# Mutating a nanobody against a mycobacterial MarR regulator

The target is a MarR-family transcriptional regulatory protein from Mycobacterium.

Target sequence: MVVAMSGGGSPGKQLADDLRDALVQTSFALMAVLTEVAAEHDLSLTQLRVLGIMRDREPTMGELASYTGLERSTVSGLIERAAARGLVVKTADENDGRAVRVNLTTGARRLERETTKAIEQRIAPMLGRLSTREQQRLAALLSKTLER

Starting nanobody, numbered sequentially along the chain: QVQLVESGGGLVQAGGSLRLSCAASGNIYSFNEYGWYRQTPGSQRELVATIIRNPYKKAGNTNYVDSVKGRFTISGDNAKNTVYLQMSSLKPEDTAVYYCNLFKENPYTFAAYDYWGQGTQVTVSS

In silico complex, binder last:
Amino acid sequence: MVVAMSGGGSPGKQLADDLRDALVQTSFALMAVLTEVAAEHDLSLTQLRVLGIMRDREPTMGELASYTGLERSTVSGLIERAAARGLVVKTADENDGRAVRVNLTTGARRLERETTKAIEQRIAPMLGRLSTREQQRLAALLSKTLER
Amino acid sequence: QVQLVESGGGLVQAGGSLRLSCAASGNIYSFNEYGWYRQTPGSQRELVATIIRNPYKKAGNTNYVDSVKGRFTISGDNAKNTVYLQMSSLKPEDTAVYYCNLFKENPYTFAAYDYWGQGTQVTVSS
Repeated sequence: MVVAMSGGGSPGKQLADDLRDALVQTSFALMAVLTEVAAEHDLSLTQLRVLGIMRDREPTMGELASYTGLERSTVSGLIERAAARGLVVKTADENDGRAVRVNLTTGARRLERETTKAIEQRIAPMLGRLSTREQQRLAALLSKTLER
Repeated sequence: QVQLVESGGGLVQAGGSLRLSCAASGNIYSFNEYGWYRQTPGSQRELVATIIRNPYKKAGNTNYVDSVKGRFTISGDNAKNTVYLQMSSLKPEDTAVYYCNLFKENPYTFAAYDYWGQGTQVTVSS
């Protein structure tokens, strides 16, 4: 009842509004960076995301669909186009001959490293406003909110 | 919504040429990847060529499957929202229904969509 009496200007409501606004504004800034880096390297944003996912993995098509949240047919088309560009190779899964695994080519691994470096360079000024301790804390907090 | 309309198919003798067109309607001012695919009865649809359209670059990045390299050229006209496939030195093996595809993503939702045209028949007689 006490919370209802404070109305819409309570300290808890103000904090929630500030947090939401900060997250939204940060997401727009990051999306601009990701979009620009992807475009500079002739990648869609989705293709850039997939390169990052595959850095240390050889997913099946089903696993990749799960990681991205995309429909299986969309993932299949994306991988087919990536293969035609020489970015990925498809192989049969030894344990399930009907499953197809996808791996990055050497050229795609170089491209993944280049795009990661470009992203880091673009976000460095924003992160540089934080001390090392603040950066460590922010990383921990963000990981906690995204906990899988 | 985006709609794709193919045109330019038809009957041609081996060694001849055709130019396919794919006109897109709707908002396509962001990064887009167009593809031409083809399909024969009883087979899976196969990729033929792709072009990346980036409004910040004049030239789009193109890719081709080996069987059409040197014979087919994909290009685009941003002013007309149209992508072309110029086919030369056609062979009977190129006979298929050709489909235009557009891959478009929404950067705010991370959703991605494939849009397909209705297809246009290309028949190459020997």

All structures and effects on binding here are a model's predictions, not measurements.

## Round 1: E to Q at position 33, P to F at position 107

The binder's E33, in CDR1, forms a hydrogen bond with target Q47 and a salt bridge with target R81. Its P107, in CDR3, grazes target M31 and L45. Together the mutations are predicted to impair binding severely, and the starting design remains the reference.

No reliable binding mode emerges. Lost charge or added bulk could be responsible.

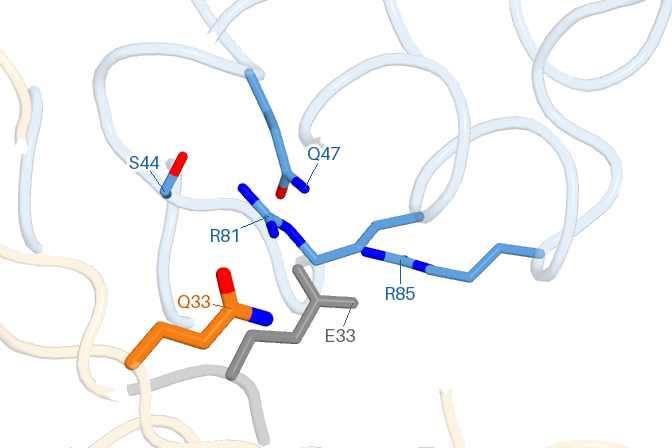
E to Q at position 33 near target Q47 and R81, with the old side chain gray, the new one orange and target residues blue. The close-ups each come from a single predicted structure, whose polar contacts are dashed; a bond that most other predictions lack is treated as absent in the text.

## Round 2: N to V at position 54, F to V at position 103

In CDR2, N54 hydrogen-bonds to the backbone of target A39. In CDR3, F103 rests against target T46, T74, L78 and R81. This pair is expected to reduce affinity sharply and is dropped.

The model cannot place the binder with confidence. Valine offers neither asparagine's hydrogen bond nor phenylalanine's reach, and either loss might matter.

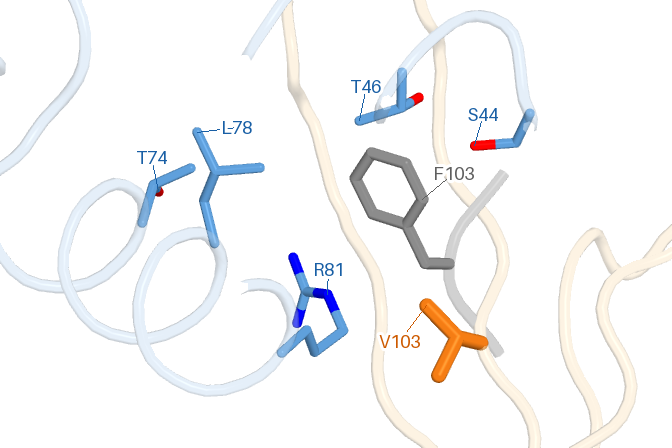
F to V at position 103, with target T46, T74, L78 and R81.

## Round 3: P to V at position 107

The binder's P107 makes only glancing contact with target M31 and L45. Valine is predicted to improve binding, and this design becomes the reference.

V107 settles against L45, and the binder's F110 gains contact with target R49. A small branched side chain probably fits this nonpolar patch better than proline.

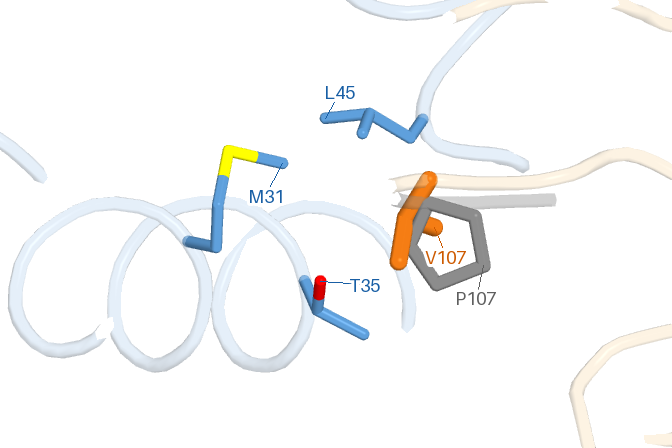
P to V at position 107, with target M31, T35 and L45.

## Round 4: A to V at position 112

A112, in CDR3, lightly brushes target T46, L70 and T74. The mutation is expected to reduce affinity and is not kept.

Valine touches those residues just as lightly, while the binder's F103 loses target T46 and its F110 loses target R49. In this setting, the extra bulk may disturb the loop.

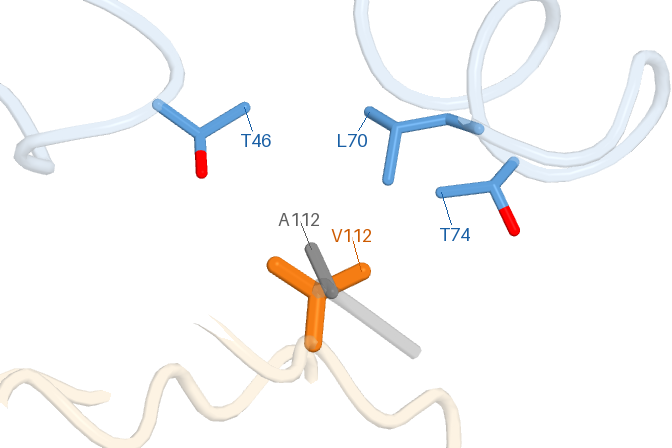
A to V at position 112, with target T46, L70 and T74.

## Round 5: N to H at position 101

N101, in CDR3, has marginal contact with target R81. Histidine is expected to enhance affinity and joins the reference.

Its own contact remains marginal, but the binder's D114 trades a salt bridge with R81 for a hydrogen bond with target T74, and its E33 loses some close contact with R81. Any benefit seems indirect, and these shifts do not clearly explain it.

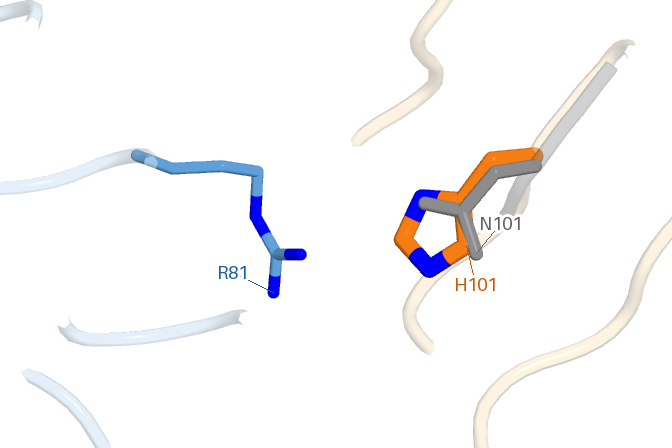
N to H at position 101, with target R81.

## Round 6: E to S at position 105

E105, in CDR3, lies against target S44 and L45 and hydrogen-bonds to the backbone of L45 and T46 and to the T46 side chain. Serine is predicted to impair binding greatly, so glutamate stays.

The complex no longer has a dependable predicted arrangement. A carboxylate can accept several hydrogen bonds at the start of a helix, a role that a short, neutral serine probably cannot fill.

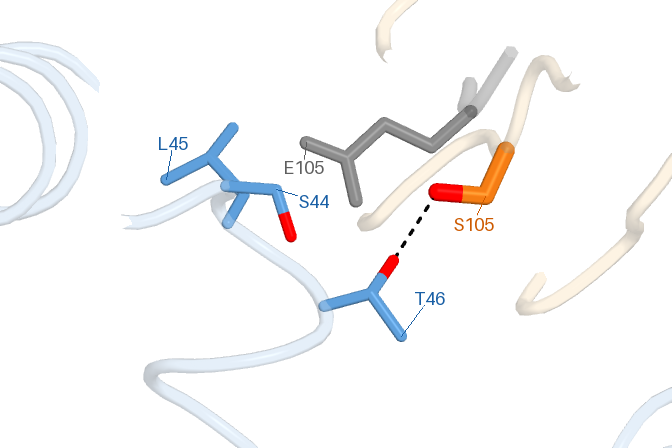
E to S at position 105, with target S44, L45 and T46.

## Round 7: Y to N at position 108

Y108, in CDR3, leans on target F28. Predicted affinity is essentially unchanged by asparagine, and the reference stands.

N108 has no persistent contact with the target, suggesting that the aromatic pairing contributes little.

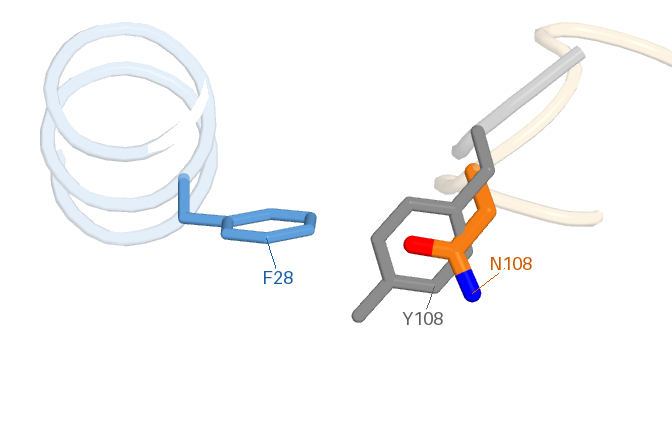
Y to N at position 108, with target F28.

## Round 8: E to D at position 105, Y to F at position 108

The binder's E105 engages target S44, L45 and T46, while its Y108 meets target F28. The pair is expected to leave affinity about the same and is not adopted.

D105 preserves the hydrogen bonds to L45 and T46 and adds one to S44, and F108 still touches F28. Set beside the serine result, this suggests that the carboxylate matters more than its exact reach.

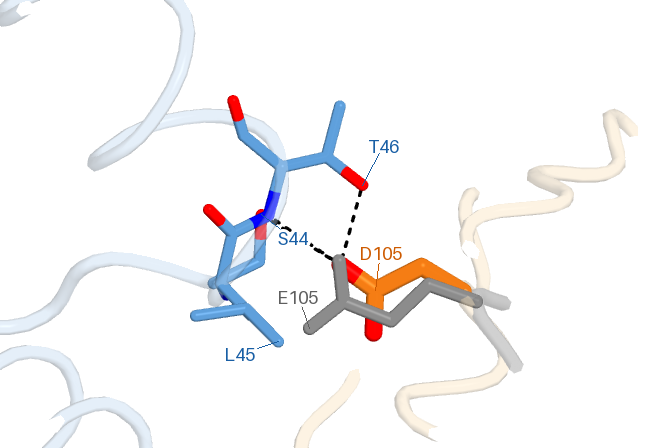
E to D at position 105, with target S44, L45 and T46.

## Round 9: I to V at position 52, F to H at position 103

I52, in CDR2, contacts target D42, and the binder's F103 contacts target T46 and L78. A large reduction in affinity is expected, and both mutations are discarded.

V52 only skims target D42 and R85. H103 keeps L78 and hydrogen-bonds to target R81 but loses T46. Looser packing at 52 or greater polarity at 103 could outweigh the new bond.

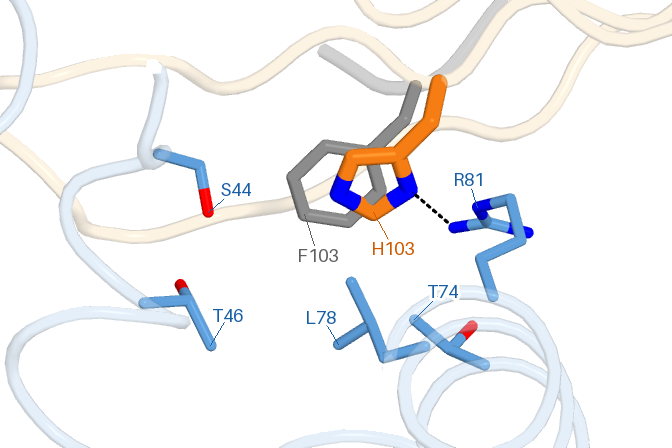
F to H at position 103, with target T46, L78 and R81.

## Round 10: R to F at position 53, Y to N at position 108, A to V at position 112

R53, in CDR2, has no lasting target contact. The binder's Y108 touches target F28, and its A112 here touches target L70. The combination is predicted to improve binding, and all three enter the reference.

Neither F53 nor N108 engages the target steadily. V112 takes up contact with target T46 as the binder's F103 gives it up, and V107 leaves target L45. The binder's E33, L47 and K57 gain contacts with target R81, E80 and E40, respectively. Individually, N108 was neutral and V112 unfavorable, so the gain may come from F53 or from the mutations acting together.

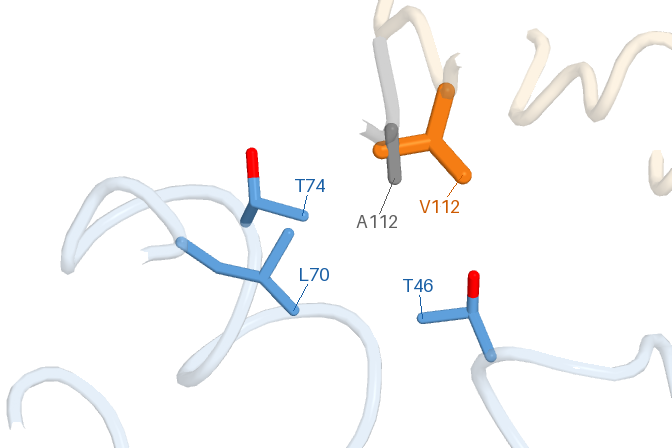
A to V at position 112, with target T46, L70 and T74.

## Round 11: K to S at position 104, F to Q at position 110

In CDR3, K104 makes no consistent target contact, while F110 covers target M31, T35 and L45. These mutations are expected to enhance affinity, giving a new reference.

S104 also stays clear of the target, and Q110 retains M31 and L45. The binder's N63 gains a hydrogen bond to the backbone of target A84, and F103 meets target Q47, although E105 loses its hold on L45. Position 110 apparently needs no ring, but neither mutation can be credited alone.

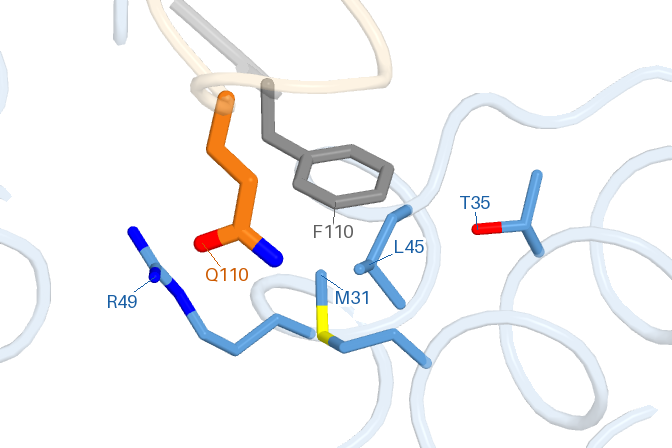
F to Q at position 110, with target M31, T35 and L45.

## Round 12: F to M at position 103, Q to R at position 110

The binder's F103 sits against target Q47 and L78, and its Q110 against target M31 and L45. Binding is predicted to be strongly impaired, so the reference is retained.

M103 spreads across target T74, G77, L78 and R81 but leaves Q47, and R110 merely grazes M31. The flexible methionine may be a poor substitute for a ring, or arginine's charge may not suit the nonpolar patch.

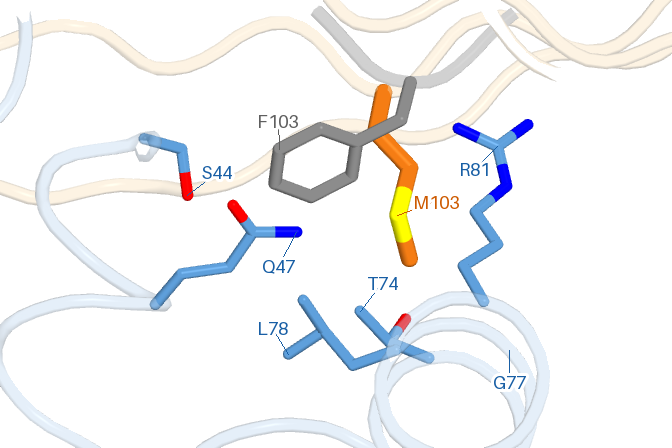
F to M at position 103, with target Q47, T74, G77, L78 and R81.

## Round 13: E to Y at position 33

The binder's E33 bonds to target Q47 and pairs its charge with target R81. Tyrosine is expected to reduce affinity markedly and is set aside.

Y33 touches both residues but forms neither the hydrogen bond nor the salt bridge, and the binder's F31 and F103 lose Q47. The site probably needs a negative charge, which would also fit round 1.

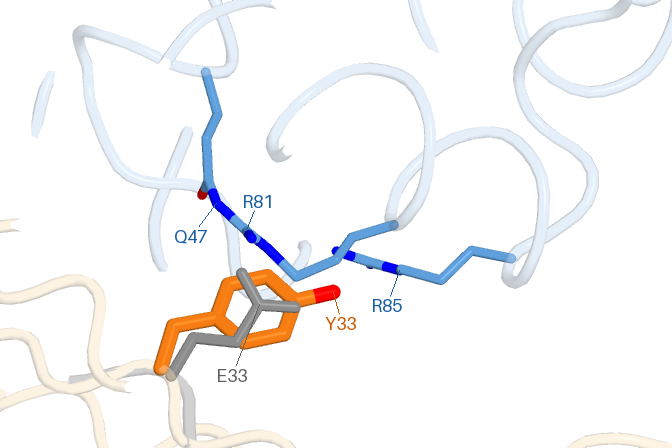
E to Y at position 33, with target Q47 and R81.

## Round 14: I to L at position 52

The binder's I52 rests on target D42. Leucine makes little difference to predicted binding and is not carried forward.

L52 also reaches target L43. The binder's F31 exchanges target D42 and Q47 for T35 and A39, and its N54 loses a hydrogen bond to D42. Gains and losses plausibly cancel.

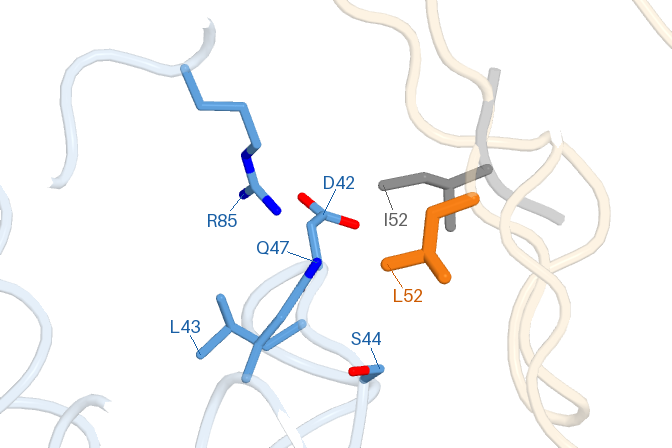
I to L at position 52, with target D42, L43 and Q47.

## Round 15: Y to F at position 56

Y56, in CDR2, lies along target T35 and A39. Affinity is expected to hold roughly steady with phenylalanine, and the reference keeps tyrosine.

F56 maintains both contacts and adds target E36, so the hydroxyl appears dispensable.

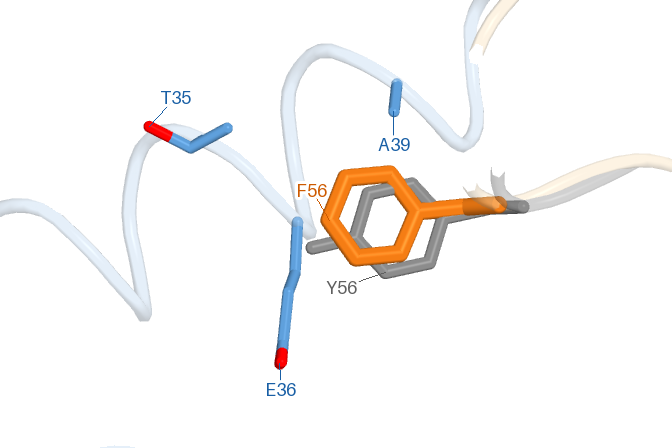
Y to F at position 56, with target T35, E36 and A39.

## What the predictions favor

The best design comes from round 11 and carries F53, H101, S104, V107, N108, Q110 and V112. Its modelled interface is confident, and it is predicted to bind far better than the starting nanobody.

Final sequence: QVQLVESGGGLVQAGGSLRLSCAASGNIYSFNEYGWYRQTPGSQRELVATIIFNPYKKAGNTNYVDSVKGRFTISGDNAKNTVYLQMSSLKPEDTAVYYCHLFSENVNTQAVYDYWGQGTQVTVSS

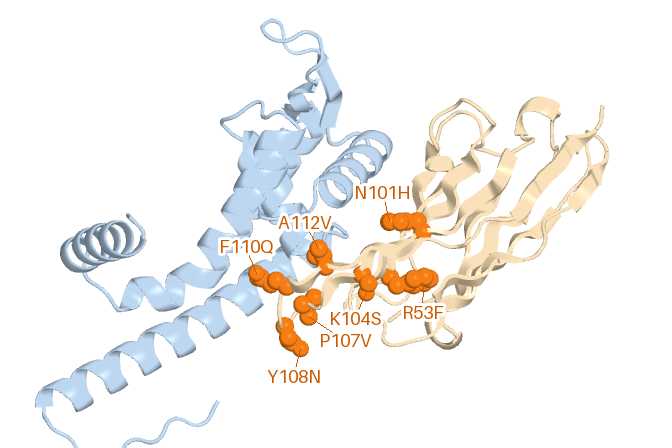
The final complex, with the target pale blue, the binder pale orange and side chains that differ from the start as orange spheres.

The predictions most clearly favor two acidic anchors on the binder: glutamate at 33, facing target Q47 and R81, and glutamate or aspartate at 105, facing target S44 to T46. They also support keeping F103 against target L78, although its replacements were only tried alongside other mutations.

Around these, the binder's polar N54, K57 and N61 engage target D42, while its framework residues Y37, L47 and T50 meet target R81. Small nonpolar valine suits position 107, and isoleucine or leucine suits 52. Binder positions 108 and 110 can do without aromatic rings, and valine at 112 depends on its context.

Above all, the predictions favor avoiding neutral replacements for the two acids, even ones that keep touching the same target residues.